The target is a carboxymuconolactone decarboxylase-like domain-containing protein from Croceibacterium. The site considered here is a surface of helices and adjoining loops, and the binder is a nanobody.

Target sequence: MYDFIDRPLVRQDRNVQLFVWSMRQWASAALDGRCVCRLVSCAFRSAELKDAVEPLHQAMHALCHHGHTSMRFGAVQRSAITEHEAILLSALIAAGNGQHRTLDTICTALVTSEAAPVLSASLQALSGAFADAELGFATVNG

Starting nanobody: DVQLQESGGGLVQAGGSLRLSCAASGSISSFKSMGWWRQAPGKEREFVARIKNDGGTRLADSVKGRFTISIDSAENTLALQMNRLKPEDTAVYYCFAYNSNVYWGQGTQVTVSS

Here is the predicted structure of the unmutated complex.
Amino acid sequence: MYDFIDRPLVRQDRNVQLFVWSMRQWASAALDGRCVCRLVSCAFRSAELKDAVEPLHQAMHALCHHGHTSMRFGAVQRSAITEHEAILLSALIAAGNGQHRTLDTICTALVTSEAAPVLSASLQALSGAFADAELGFATVNG
Amino acid sequence: DVQLQESGGGLVQAGGSLRLSCAASGSISSFKSMGWWRQAPGKEREFVARIKNDGGTRLADSVKGRFTISIDSAENTLALQMNRLKPEDTAVYYCFAYNSNVYWGQGTQVTVSS
Repeated sequence: MYDFIDRPLVRQDRNVQLFVWSMRQWASAALDGRCVCRLVSCAFRSAELKDAVEPLHQAMHALCHHGHTSMRFGAVQRSAITEHEAILLSALIAAGNGQHRTLDTICTALVTSEAAPVLSASLQALSGAFADAELGFATVNG
Repeated sequence: DVQLQESGGGLVQAGGSLRLSCAASGSISSFKSMGWWRQAPGKEREFVARIKNDGGTRLADSVKGRFTISIDSAENTLALQMNRLKPEDTAVYYCFAYNSNVYWGQGTQVTVSS
């Protein structure tokens, strides 16, 4: 169930806002041909998420460089969460709940078979780093 | 929703030139940025060039001095002029556009024979 699709980003919990913002910033920098690491690294360190920097980089590299062209990321200023952003949030929740089969299924749908294991491992590490910062993506009764 | 359609790809000998075009279903002036990425066989997709709505351009180091990116407002198209082509430039070239979303075209094949 897609609880996030078309929802306003500013009304989401901090973990969702930080992840979606960081993904959009990473993609924007990559599309601009700029170094993708500096802005996100700075913000993550400020939020006690230093251990999430490398996993985010690995996940976004897989998505941008090996993702299917049908994927739609929001631009930085977009107010609403897109379908593909919602799918990625579901993957982070699955990782946080130890639902490895669900996570692997999502990853194989998003990127090539070559990149899917890297994306899965990166999203697990990302979810773990968020959890360690008290920003975990655990399923709540919803 | 915006649709992007690339054209102008084809087969060319090394040292030759090609001009790629990208047509948008909406007004091209509505985008903050447009550009090109490419994917060579067996390789990951990589940045080639982009142009911002303020006219600012950026090109990958591997194509600087050989490729030029421009917008033709009268034709409502983005263009990539590719000169002094090398076999390493062989790839599918994808147009992208950026406003409230990121949009991709379906790609056009460029093949540079030695």

Residues are numbered sequentially along each chain, without an antibody numbering scheme. The structures, and whether each edit helps or harms binding, are computed predictions that no measurement has confirmed.

The target offers a hydrophobic L31 beside an acidic D32, a histidine cluster at H61, H65 and H66, and a loop that includes R72 to R78. The nanobody meets the histidines with framework residues W37, E44 and R45, the acid with CDR2, and the loop with CDR3. Each mutant is made from, and compared with, the incumbent, the best design so far.

The first mutant is R58K+Y98R. Binder R58, in CDR2, hydrogen-bonds to the backbone of target D32 and rests on G33. Binder Y98, in CDR3, lies against target A75 and bonds to the backbone of V76. The predicted effect is strongly negative. No reliable pose emerges, and the loss cannot be divided between the edits.

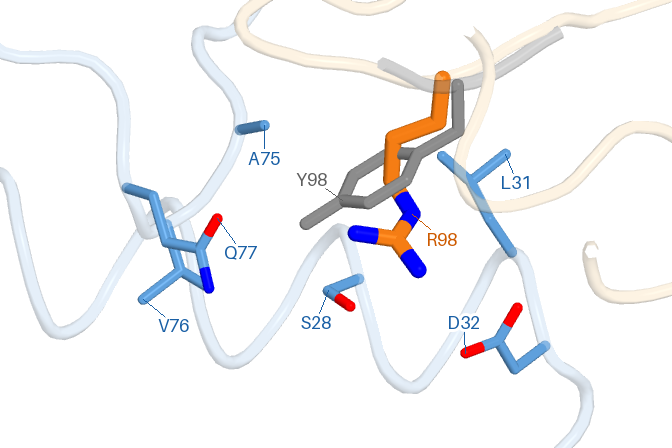
Y98R near target L31, A75 and V76, with the old side chain gray, the new one orange and target residues blue. The close-ups each come from a single predicted structure, whose polar contacts are dashed; the text follows the consensus of the predictions, so the two can differ.

S100T alters a CDR3 serine whose backbone pairs with that of target A75. This mutant is inferior by the score, and its placement is uncertain. Threonine's branched side chain may constrain this version of the loop, but there are no dependable contacts to check that idea against.

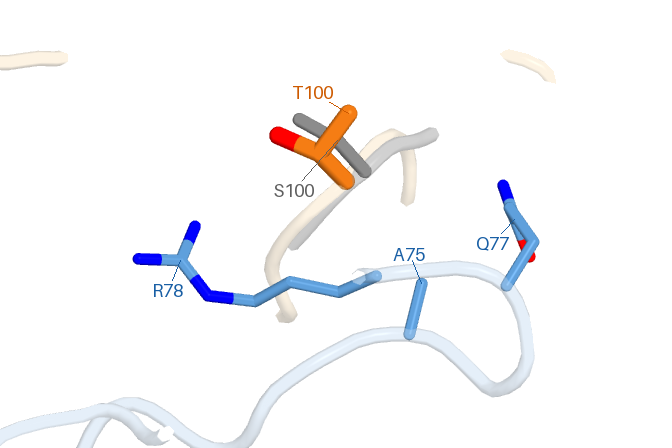
S100T beside target A75, Q77 and R78.

Y98R+N101W replaces the tyrosine lying on target A75 along with a CDR3 asparagine that hydrogen-bonds to target R78. By the score, it is far inferior to the incumbent. The complex cannot be modelled with confidence, so the added charge, the added bulk or both could be responsible.

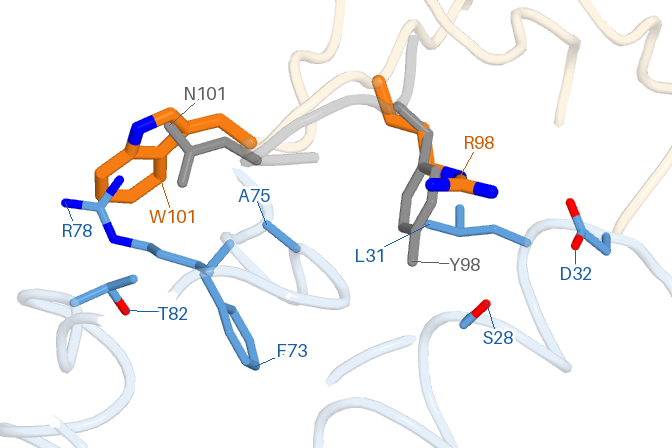
Y98R+N101W among target L31, F73, A75 and R78.

Y98R alone exchanges the ring that touches target A75 and V76 for a flexible, charged chain. The predicted effect is negative, and the starting design remains the incumbent. The pose is again unsettled. A plausible reading is that charge is poorly suited to the nonpolar surface around target L31 and A75. Both double mutants containing this edit fare worse still, which suggests that R58K and N101W each add a cost in its company.

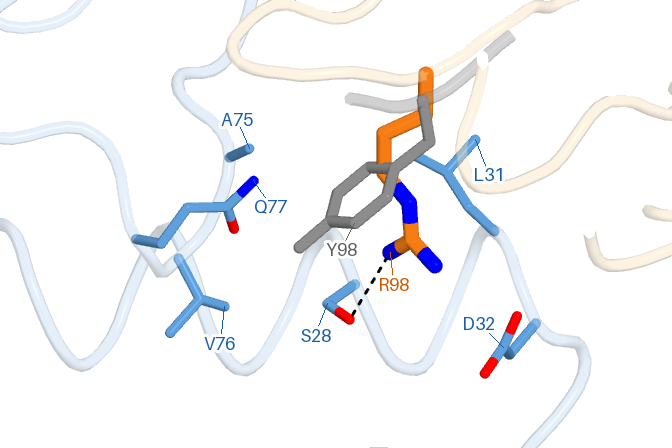
Y98R with target S28, L31, A75 and V76.

K32H+V102A combines edits in CDR1 and CDR3. Binder K32 only grazes target Q77, while V102 leans on target L31 and pairs its backbone with F73. The mutant is far superior by the score and becomes the incumbent. Binder H32 makes no lasting contact, A102 keeps the backbone bond but leaves L31, and framework R45 gains a hydrogen bond to the backbone of target C64. The smaller side chain at 102 may let the nanobody settle more comfortably, although this comparison does not separate the two edits.

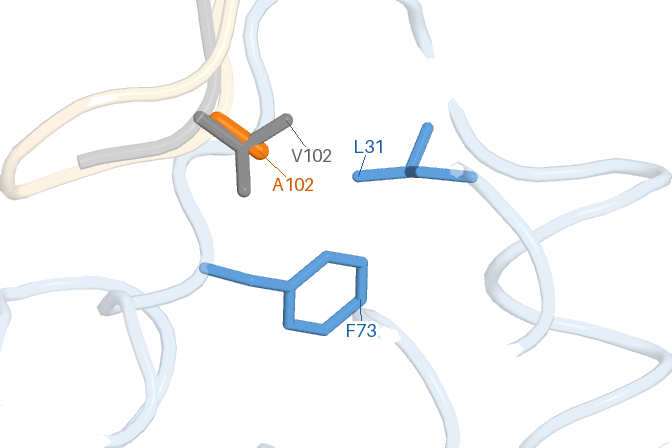
V102A next to target L31 and F73.

S100T is now made in this background, where the serine still pairs with the backbone of target A75. The predicted effect is about neutral, and serine stays. Threonine makes the same bond, as one might expect of an interaction that uses only main-chain atoms. The earlier penalty therefore seems to depend on the surrounding sequence.

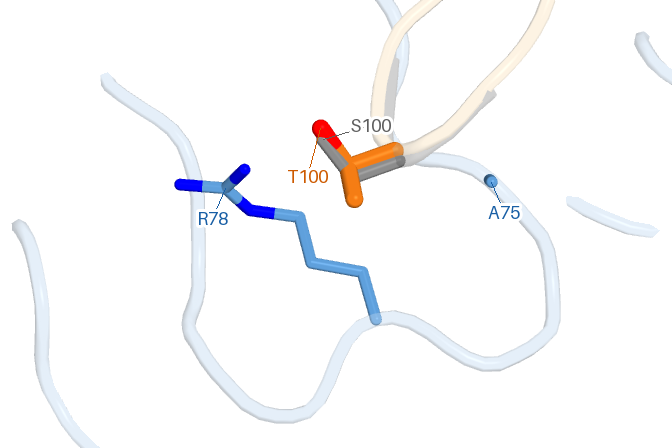
S100T with target A75 and R78.

R58W puts an indole in place of the arginine that reaches the backbone of target D32 and covers G33. The score ranks this mutant far inferior. It has no trustworthy pose. Probably a broad, rigid ring cannot follow the path that a slender arginine takes along the target's backbone.

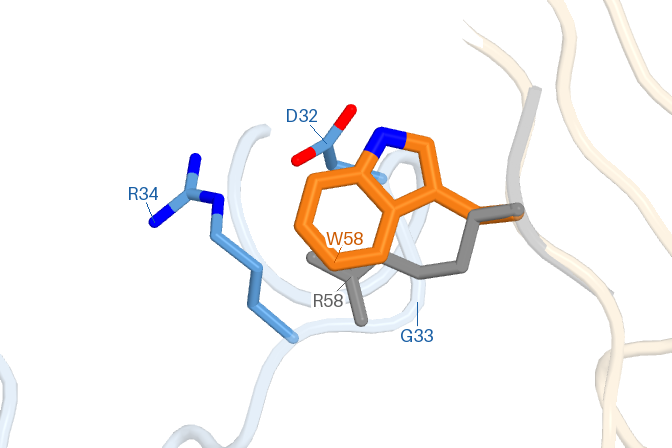
R58W, laid onto the earlier design's pose, near target D32, G33 and R34.

R50K+Y98F makes two conservative substitutions. Binder R50 forms a salt bridge with target D32, and Y98 now touches target L31 as well as A75 while bonding to the V76 backbone. The predicted effect is large and negative, with no convincing arrangement of the complex. Lysine keeps the charge but has less reach, and phenylalanine keeps the ring but lacks the hydroxyl. Either difference might matter here.

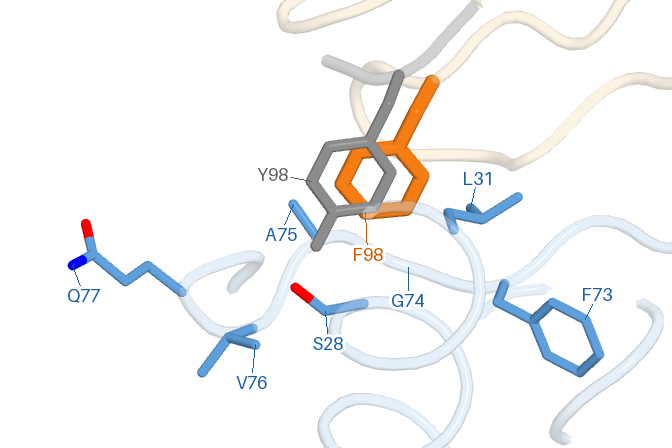
Y98F among target L31, F73, A75 and V76.

Y98I replaces the same tyrosine, with its contacts to target L31, A75 and V76, by a branched aliphatic residue. The mutant is superior by the score, and the edit is carried forward. I98 touches only L31, and elsewhere binder K52 gains a salt bridge with target D32. The hydrogen bond to V76 is thus dispensable in the model. A compact hydrophobic group may fit the leucine better, or may allow a shift that brings CDR2 toward the acid.

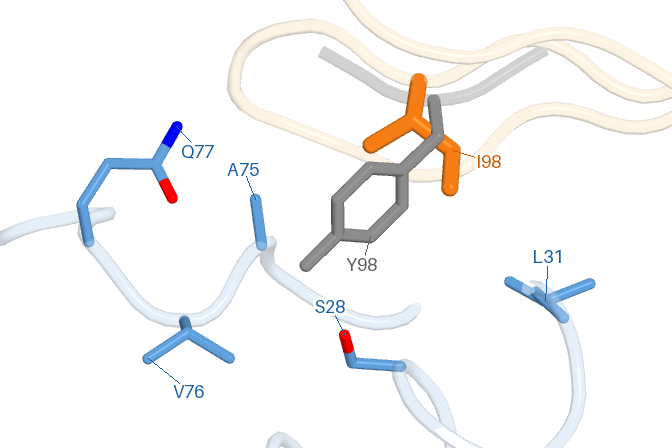
Y98I near target L31, A75 and V76.

With I98 in place, S100T is applied again to the serine that pairs with target A75. The score is essentially unchanged, and the edit is not kept. The backbone bond persists, and the extra methyl group finds no new partner.

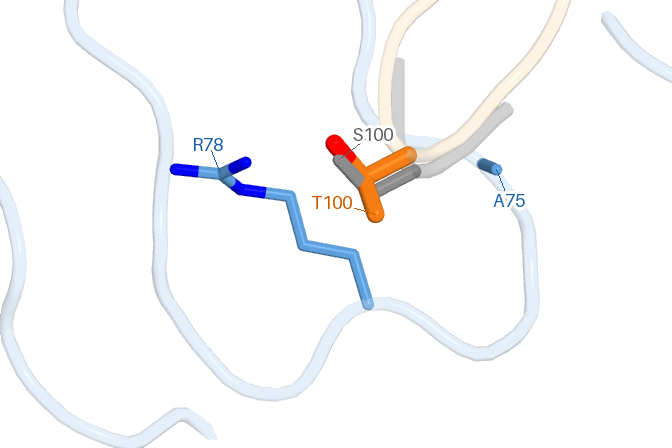
S100T alongside target A75 and R78.

I98Y+A102V restores two starting residues, replacing the isoleucine on target L31 and the alanine paired with target F73. The result is far inferior by the score. Y98 regains A75 and V76, and V102 regains L31, but three interactions vanish elsewhere: binder E44 with target H66, binder R45 with the target C64 backbone, and binder K52 with target D32. Larger CDR3 side chains appear to win local contacts at the expense of the wider fit. This mutant still carries K32H, so that edit alone does not account for the progress so far.

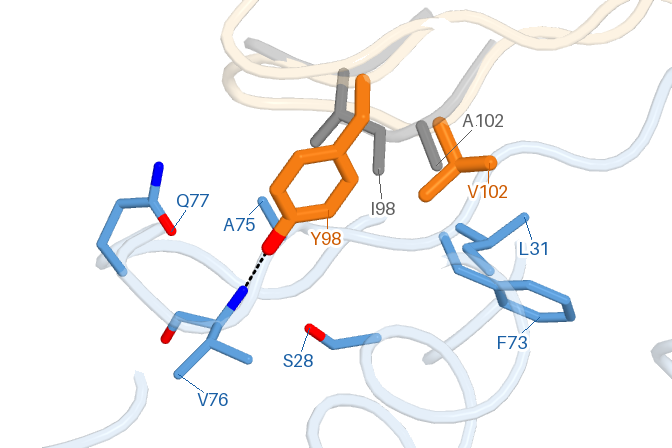
I98Y+A102V with target L31, F73, A75 and V76.

R58Q+S100N changes the arginine at target D32 and G33, together with the serine paired with target A75. Its predicted effect is strongly negative. No pose is secure enough to explain why. Glutamine gives up arginine's charge and some of its length, but asparagine could also be disturbing CDR3.

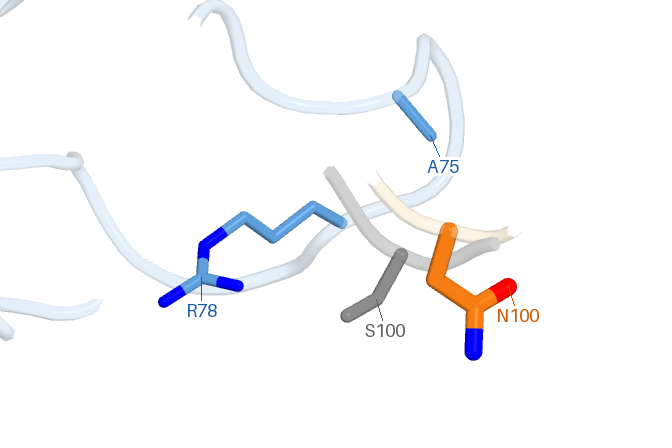
S100N beside target A75 and R78.

I98R+A102I replaces the isoleucine against target L31 and the alanine whose backbone bonds to target F73. By the score this mutant is far inferior, and its binding geometry is unresolved. The result is consistent with a penalty for charge at 98 and for bulk at 102, without isolating either.

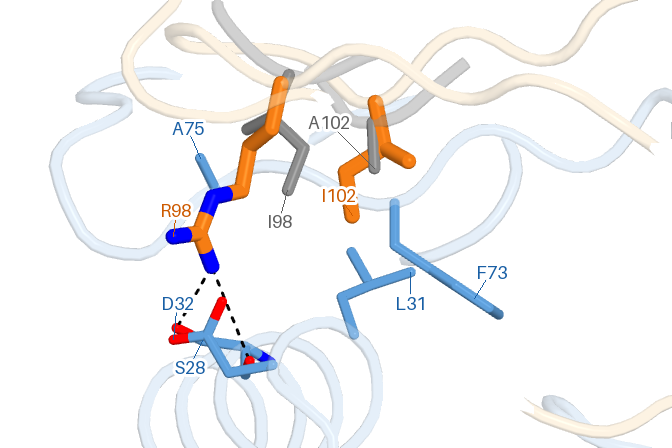
I98R+A102I among target L31, D32, F73 and A75.

I98Y+A102P edits the same two residues, which contact target L31 and F73 respectively. The predicted effect is heavily negative, and no firm pose is found. Proline has no amide hydrogen and restricts the backbone, so it may disrupt the pairing with F73. The return to tyrosine also undoes an earlier gain.

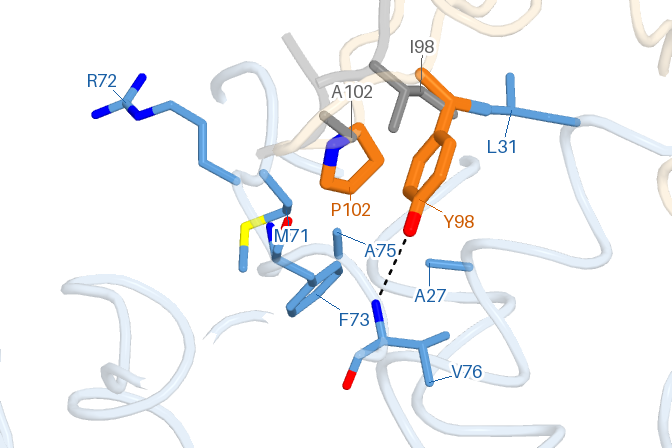
I98Y+A102P near target L31, R72, F73 and A75.

R50N+N101I replaces the arginine salt-bridged to target D32 and the asparagine hydrogen-bonded to target R78. The predicted effect is positive, and both edits pass into the incumbent. N50 still lies against D32 and now hydrogen-bonds to it, while I101 rests on target R72 and R78. Binder S33 gains a hydrogen bond to D32, and binder W37 gains one to the backbone of target L31. Binder K52, however, loses its salt bridge and sits near the like charge of target R34.

Neutral donors can apparently satisfy the aspartate, and the methylene groups of the target's arginines may give isoleucine a nonpolar surface to pack against. Neither edit can be credited separately.

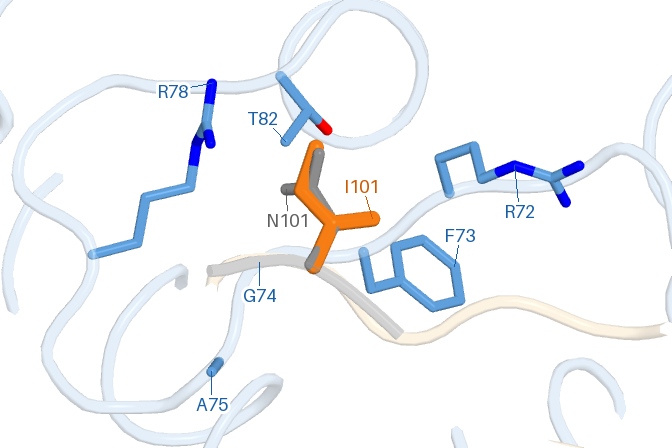
N101I with target R72, F73, R78 and T82.

R58H changes an arginine whose only contact in this incumbent is with target G33. The mutant is inferior by the score, so arginine is retained. H58 stays against G33 and adds a hydrogen bond to its backbone, so the contacts do not explain the loss.

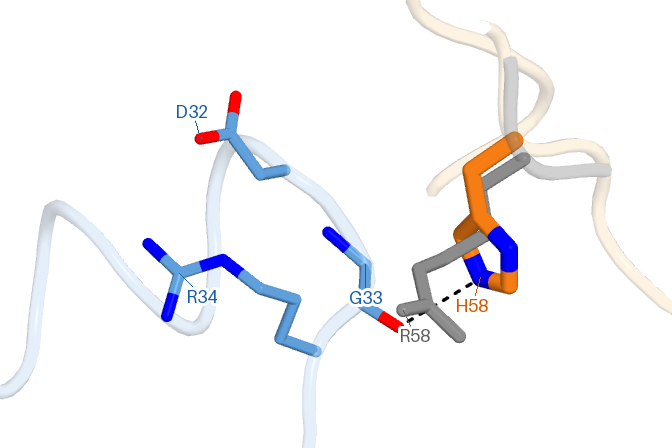
R58H beside target D32, G33 and R34.

The best design overall is K32H+R50N+Y98I+N101I+V102A. It is far superior to the starting nanobody by the score, and its interface is predicted with confidence.

Final nanobody: DVQLQESGGGLVQAGGSLRLSCAASGSISSFHSMGWWRQAPGKEREFVANIKNDGGTRLADSVKGRFTISIDSAENTLALQMNRLKPEDTAVYYCFAINSIAYWGQGTQVTVSS

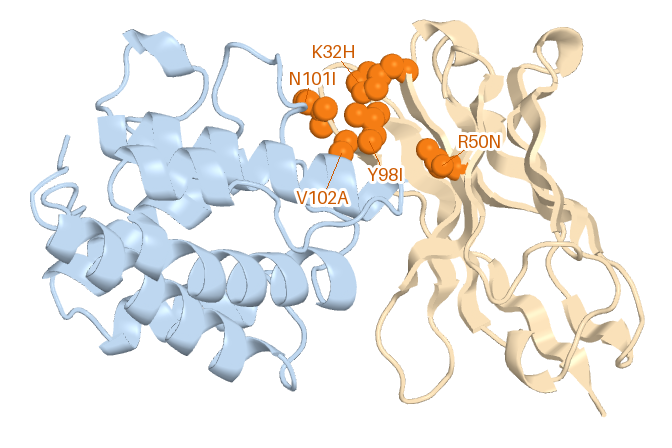
The whole final complex, with the target pale blue, the binder pale orange and the side chains that differ from the start as orange spheres.

The predictions favor a binder that surrounds target L31 with nonpolar side chains, here W37, F47, F96, I98 and W104, and holds the histidine-rich stretch through hydrogen bonds from E44 and R45. Of these positions only 98 is varied, so the case for the others rests on modelled contacts. In CDR3, binder S100 and A102 pair with the backbone of target A75 and F73, and the preferred combination is a compact hydrophobic residue at 98 with a small one at 102. Asparagine at 50, facing target D32, and isoleucine at 101, against target R72 and R78, are favored as a pair. Position 58 does best as arginine.

The predictions disfavor arginine at 98, tryptophan or histidine at 58, and combinations that enlarge 98 while putting a bulkier residue or proline at 102. Threonine at 100 brings no benefit. Against this target, the modelled fit of the whole binding face appears to count for more than any single hydrogen bond or salt bridge.